An arginine in a cysteine-flanked loop sits at the heart of this site, where both chains of an antibody Fv meet it. The target is a DZANK-type domain-containing protein from Bacillales, possibly just one domain of it.

Target sequence: MADKDELQTCVRCKYVAVKEDKYCIRCGAPLKNRCTKEKSLMHKGCYKVNKADAKFCADCGTETTFNQLGLI

Starting design: VH: QVQLQQSGPELVKPGVSVKISCKASGYTSRLYVIYWVKQRPGQGLEWIGWIDVHKGVTKYNEKFKGKATLTADTSSSTASMQLSSLTSEDSAVYFCARPDPEGVWYWGQGTSVTVSS VL: DIVLTQSPASLAVSLGQRATISCRASESLILRGNEELNWYQQKPGQPPKLLIYRVSNLASGIPARFSGSGSRTDFTLTINPVEADDVATYYCQQLFYSSLTFGSGTKLEIK

This is the structural model for those sequences.
């Protein structure tokens, strides 16, 4: 069983998911608010996990996953 | 109102594969998860796996790894399950199901698979 | 994996009386105030029909004579009063720790 301190709450449906889940098993929404800056030949990409309410990444200013999908 | 329409019944011989489809309609979001459930005649309900249709992420009940393969096509709103190397133990009704964000579950009508020699 | 144990396996109840079906989880289902325990009715040749979701919420179109209660490991579906249309098999179901499990079912009959 996963440690209860390793739980995460879905921003869309509030389902409580285990830390290992990348997507909510109830509603399908992503569980981490990652920066959407993609890796390219010129850049490593940004994979920072931002606060759930952040519309833009604190490190690079690129739109966050939650904002891009309309979850916030 | 969410609707899940499954493909029609299948009568197949042992050793072949079959693919069951589940077409979703009536939702306002492209973010959802499709669950697949098996029910043999006169028996209970058994979870096979789920697929997150947005990114195609899957999880399988260990019992069904190697038997079932879940895929999704977001453009057609269709999830599919392939069952391989069929035996008589695979004869069952197979359901797709979808929870919504409130925790309400919607079920397809079921697809009967009969494996006969 | 969480095991859901239903009791009884079968139940015969007179019309107009109360039916009580129990579902016991092998570990507590409550996480930060949430419990994903549902109840279904299933008749032969039909998909499961959702009766109760998240322990005690009545699904749309389901009569108020169906109710759900319980917490943590012990959950109950109550049908009061029982009507002839209630002849079916009843399942509890949970969604917890990335997996879906069902109880073994309780067959309800009218005696």
């Amino acid at each position: 069983m996963a440690d209860k301190d390793e739980l995460q709450t879905c921003v869309r449906c509030k389902y409580v998911a285990v830390k290992e889940d990348k997507y909510c098993i109830r509603c399908g929404a992503p569980l981490k608010n990652r920066c959407t800056k993609e890796k390219s030949l010129m850049h490593k990409g940004c994979y920072k996990v931002n606060k759930a309410d952040a519309k833009f990444c604190a490190d690079c200013g690129t739109e966050t996953t939650f904002n891009q999908l309309g979850l916030i | 109102q969410v609707q899940l329409q499954q493909s029609g019944p299948e009568l197949v011989k042992p050793g072949v594969s079959v693919k069951i489809s589940c077409k979703a309609s009536g939702y306002t979001s492209r973010l959802y998860v499709i669950y697949w459930v098996k029910q043999r005649p006169g028996q209970g309900l058994e979870w096979i796996g789920w697929i997150d249709v947005h990114k195609g992420v899957t999880k399988y009940n260990e019992k069904f790894k190697g038997k079932a393969t879940l895929t999704a096509d977001t453009s057609s709103s269709t999830a599919s399950m392939q069952l391989s190397s069929l035996t008589s133990e695979d004869s069952a009704v197979y359901f797709c199901a979808r929870p919504d964000p409130e925790g309400v579950w919607y079920w397809g009508q079921g697809t009967s698979v009969t494996v006969s020699s | 994996d969480i095991v859901l144990t239903q009791s009884p396996a079968s139940l015969a109840v007179s019309l107009g009386q109360r039916a009580t079906i129990s579902c016991r989880a092998s570990e507590s289902l409550i996480l930060r105030g949430n419990e994903e325990l549902n109840w279904y009715q299933q008749k032969p040749g039909q998909p499961p029909k959702l009766l109760i979701y998240r322990v005690s919420n009545l699904a749309s179109g389901i009569p108020a004579r169906f109710s759900g209660s319980g917490s943590r490991t012990d959950f109950t579906l109550t049908i009061n009063p029982v009507e002839a249309d209630d002849v079916a098999t009843y399942y509890c179901q949970q969604l917890f720790y990335s997996s879906l499990t069902f109880g073994s079912g309780t067959k309800l009959e009218i005696k």

All structures and binding outcomes here are computed predictions, not measurements. The prefixes H: and L: mark the antibody's heavy and light chains, and target residues, such as that arginine, R26, have no prefix. Numbering is sequential along each chain. Each step is compared with the baseline, the best design so far.

Problem. In the starting design, H:L31 lies against R12, A29 and L71, and its backbone hydrogen-bonds to R12. H:D100 grazes R26, and L:N34 grazes K14 and V16. If H:L31D, H:D100Q and L:N34I were the only differences, would binding remain the same?

Solution. No, it is predicted to decrease sharply, and no reliable pose emerges. Placing a carboxylate beside A29 and L71 may be costly, but the three effects cannot be separated.

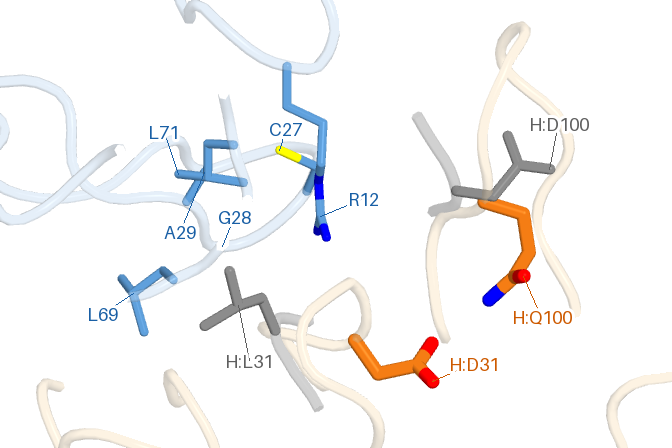
H:L31D and H:D100Q are overlaid on the earlier pose near R12, A29 and L71, with old side chains gray, new ones orange and target residues blue. The close-ups each come from a single predicted structure, whose polar contacts are dashed; the text follows the consensus of the predictions, so the two can differ.

Problem. L:F96, in CDR-L3, only brushes M1 and Y15. Does L:F96Q leave binding unchanged?

Solution. No, predicted binding goes up, and the mutation joins the baseline. The glutamine itself only skims Y15 and V16. Elsewhere, L:R32 gains a hydrogen bond to the L7 backbone, while H:L31 loses contact with L71 and L:Y97 with M1. The benefit may be indirect, arising from how the loops settle.

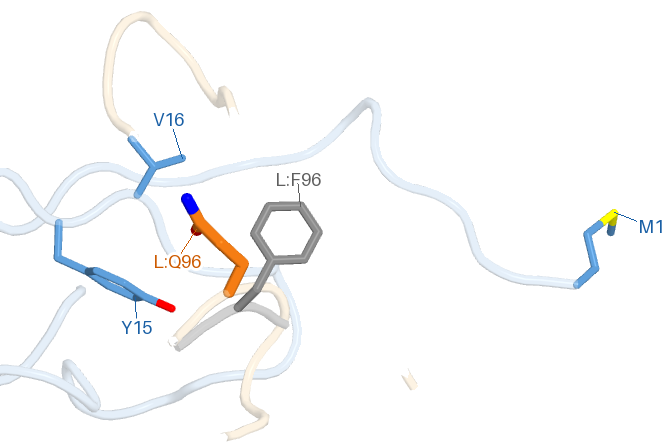
L:F96Q is shown with M1, Y15 and V16.

Problem. H:K55, in CDR-H2, rests against Y23. Can you say whether H:K55A raises binding?

Solution. It doesn't; it lowers predicted binding greatly, and the antibody cannot be placed with confidence. In this baseline, lysine's long aliphatic stem may give the Y23 ring cover that a methyl group cannot.

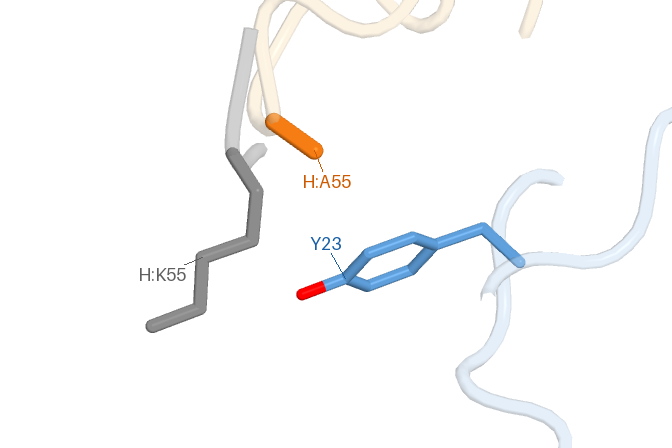
H:K55A is shown beside Y23.

Problem. L:S98, in CDR-L3, hydrogen-bonds to D21. Is L:S98K an upgrade?

Solution. No, it is a predicted downgrade, so serine stays. The lysine lies against V18 and D21 and forms salt bridges with E20 and D21, which leaves the loss unexplained by contacts. Perhaps those bridges fail to repay the cost of desolvating and ordering a long, charged side chain.

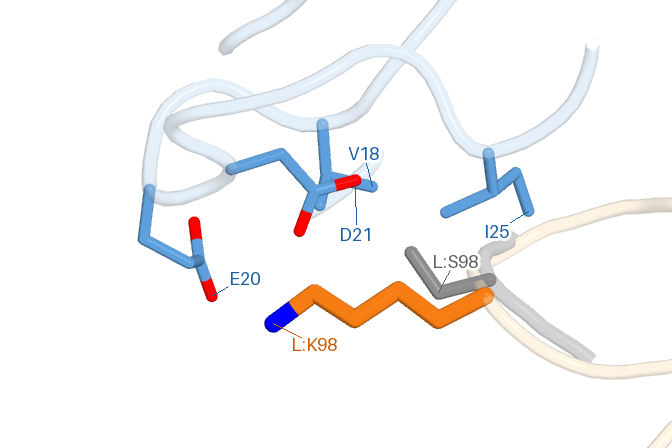
L:S98K is shown with V18, E20 and D21.

Problem. H:Y32 lightly touches C27 and G28, and H:V57 rests on Y23. H:P101, in CDR-H3, sits against C13 and C27, with its backbone hydrogen-bonded to R26. If H:Y32V, H:V57L and H:P101R were made together, would binding remain the same?

Solution. No, it is expected to fall steeply, with no dependable pose to inspect. An arginine near R12 and R26 could be repelled, though either of the other mutations may contribute.

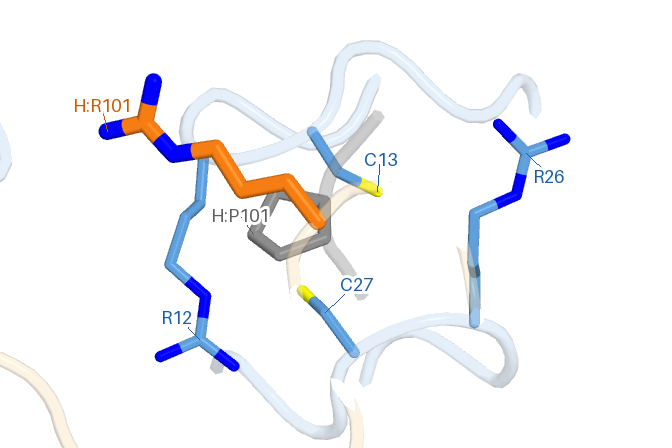
H:P101R is shown among R12, C13, R26 and C27.

Problem. H:P101 still contacts C13, C27 and R26. Does H:P101Y alone leave binding unchanged?

Solution. No, predicted binding goes far down, and the model finds no convincing pose. A tyrosine ring may be too large for the space beside the two cysteines.

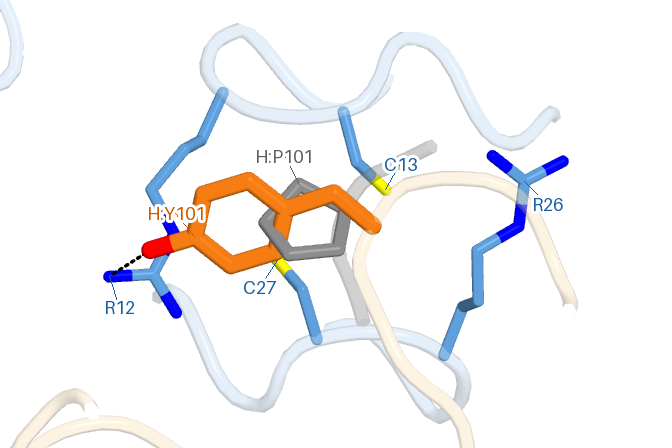
H:P101Y is shown among R12, C13, R26 and C27.

Problem. H:K55 rests on Y23, and H:P101 meets C13, C27 and R26. L:R32, in CDR-L1, lies along L7 and V16 and hydrogen-bonds to T9 and the L7 backbone. Does combining H:K55A, H:P101I and L:R32N raise binding?

Solution. It does in the prediction, and all three enter the baseline. H:A55 still reaches Y23, H:I101 sits against R12 and C13 while keeping the backbone bond to R26, and L:N32 retains only V16. L:Q96 gains a hydrogen bond to Y15 as L:L95 stops packing against it.

Isoleucine may offer nonpolar surface without a ring's bulk, but no single mutation can take the credit. Since H:K55A alone is strongly unfavorable, its effect appears to depend on the other mutations present.

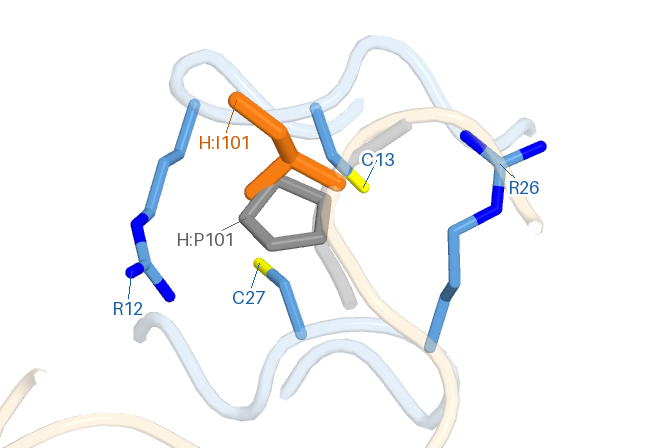
H:P101I is shown among R12, C13, R26 and C27.

Problem. H:S29 hydrogen-bonds to R12, H:A55 touches Y23, and L:S98 hydrogen-bonds to D21. Is the combination of H:S29A, H:A55G and L:S98I an upgrade?

Solution. No, it is a large predicted downgrade, without a trustworthy pose. Two hydrogen-bonding hydroxyls and the methyl against Y23 disappear at once, and any of these losses could matter.

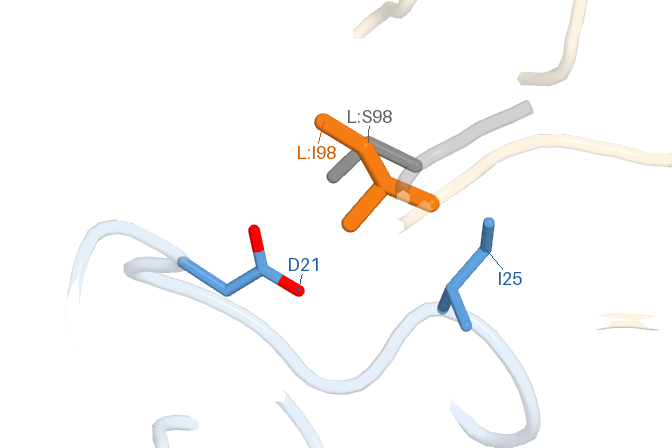
L:S98I is shown with D21 and I25.

Problem. L:Y97, in CDR-L3, leans on V18. If L:Y97V were the only difference from the baseline, would binding remain the same?

Solution. No, computed binding would drop sharply, and the antibody's placement becomes uncertain. Valine is nonpolar but probably too short to cover V18 as the ring does.

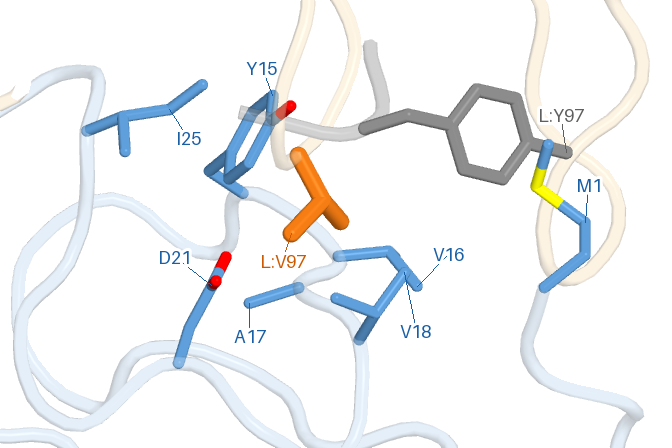
L:Y97V is overlaid on the earlier pose near Y15, V16, V18 and D21.

Problem. L:L31, in CDR-L1, nestles against L7 and V16. Does L:L31E leave binding unchanged?

Solution. No, predicted binding goes down greatly, and no reliable complex is obtained. These two strand residues are nonpolar, so a glutamate against them would probably shed water without gaining a partner for its charge.

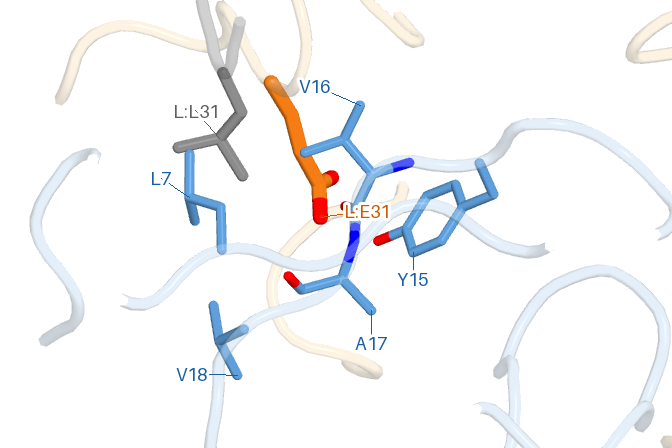
L:L31E is overlaid on the earlier pose near L7, V16 and V18.

Problem. H:L31, in CDR-H1, lies against R12 and A29, with a hydrogen bond from its backbone to R12. Can you say whether H:L31W raises binding?

Solution. It doesn't; it lowers modelled binding by a wide margin. The tryptophan spreads over G28, A29, P30 and L69, but loses both the packing and the hydrogen bond with R12. The indole seems to fit only by drawing this position away from the arginine.

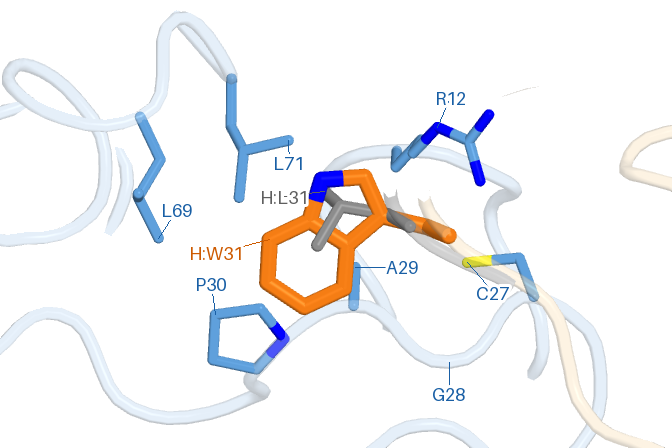
H:L31W is shown with R12, G28, A29, P30 and L69.

Problem. The baseline keeps H:L31 against R12 and A29. Is H:L31F an upgrade?

Solution. No, it is a predicted downgrade, though milder than tryptophan. Phenylalanine preserves the backbone bond to R12 and touches R12, G28, A29, L69 and L71, while L:Q96 loses its hydrogen bond to Y15. The added bulk may shift the antibody enough to disturb the fit elsewhere.

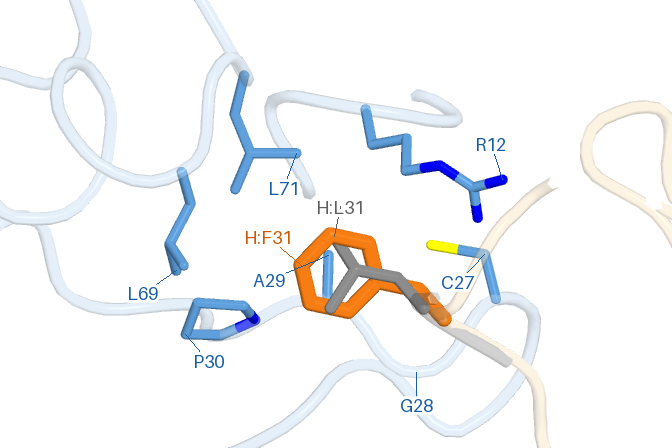
H:L31F is shown with R12, G28, A29, L69 and L71.

Problem. L:N34, in CDR-L1, now sits against V16. If L:N34Y were the only change, would binding remain the same?

Solution. No, a large decrease is predicted, with no credible pose. Although V16 is nonpolar, L:L31 and L:N32 already contact it, so there may be no room for a ring. Asparagine might also support the loop's shape.

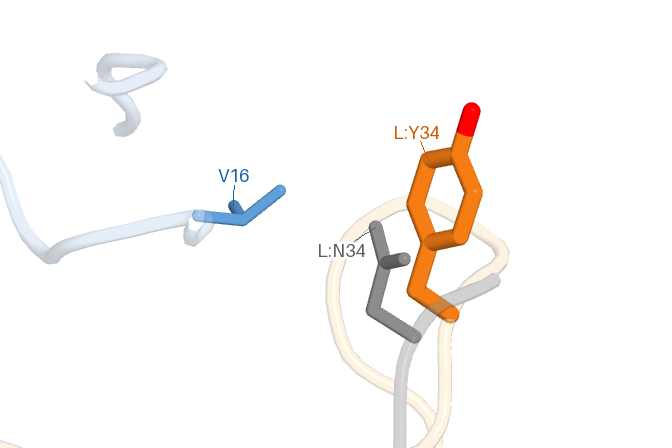
L:N34Y is shown beside V16.

Problem. H:D52, in CDR-H2, lies against Y23 and G28. Does H:D52V leave binding unchanged?

Solution. No, predicted binding goes up, and valine joins the baseline. It touches the same two residues, while H:H54 gains contact with Y23 and H:L31 with L69. The aspartate has no salt bridge to the target, so a nonpolar residue of similar size is probably easier to bury here.

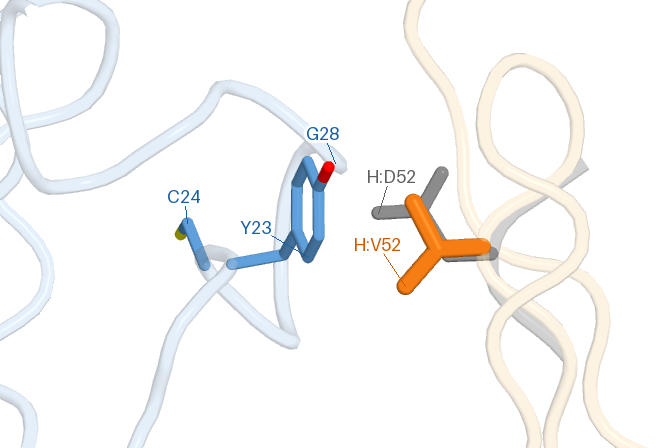
H:D52V is shown with Y23, C24 and G28.

Problem. H:A55 touches Y23. Does H:A55V raise binding?

Solution. It doesn't; predicted binding is about flat, and alanine stays. Valine also rests on Y23, while H:L31 loses contact with L69. The two extra carbons seem to be tolerated without adding much.

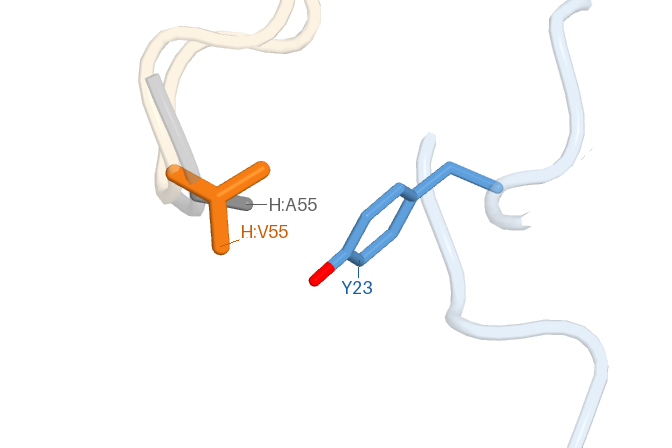
H:A55V is shown beside Y23.

The best design overall carries H:D52V, H:K55A, H:P101I, L:R32N and L:F96Q. It is predicted to bind far better than the starting design, with moderate confidence in the modelled interface.

Final design: VH: QVQLQQSGPELVKPGVSVKISCKASGYTSRLYVIYWVKQRPGQGLEWIGWIVVHAGVTKYNEKFKGKATLTADTSSSTASMQLSSLTSEDSAVYFCARPDIEGVWYWGQGTSVTVSS VL: DIVLTQSPASLAVSLGQRATISCRASESLILNGNEELNWYQQKPGQPPKLLIYRVSNLASGIPARFSGSGSRTDFTLTINPVEADDVATYYCQQLQYSSLTFGSGTKLEIK

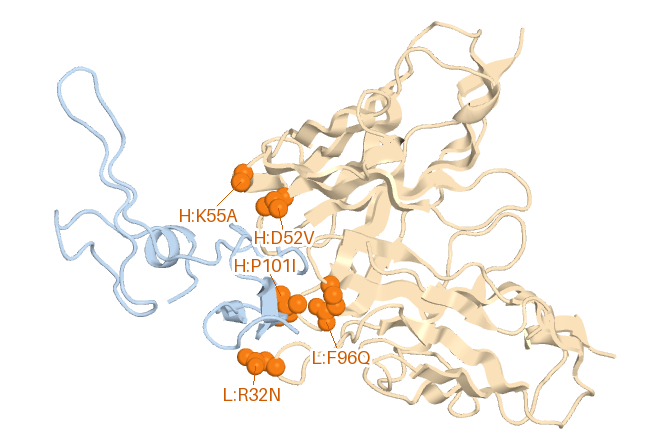
The final complex shows the target in pale blue and the antibody in pale orange, with side chains that differ from the start as orange spheres.

The predictions favor a binder that holds the target's two arginines with polar contacts. R26 takes a salt bridge from L:E36 and a hydrogen bond with the H:I101 backbone, while R12 bonds to H:S29 and the H:L31 backbone. H:V33, H:Y35, H:W50 and L:L95 surround I25, though these four and L:E36 are never varied.

Around that center, the predictions favor nonpolar side chains of fitting size. Y23 suits valine over aspartate at H:52, with alanine or valine at H:55 once the other mutations are present. Leucine is preferred at H:31, and isoleucine fits H:101 in combination. The strand residues L7, V16 and V18 are best served by leucine at L:31 and tyrosine at L:97. Neutral polar residues do better at the remaining tested contacts of L:34, L:96 and L:98, with asparagine, glutamine and a serine bonded to D21, respectively.

The predictions disfavor aromatic rings at H:31, H:101 and L:34, a negative charge against L7 and V16, a short side chain at L:97, and lysine at L:98, even with its added salt bridges.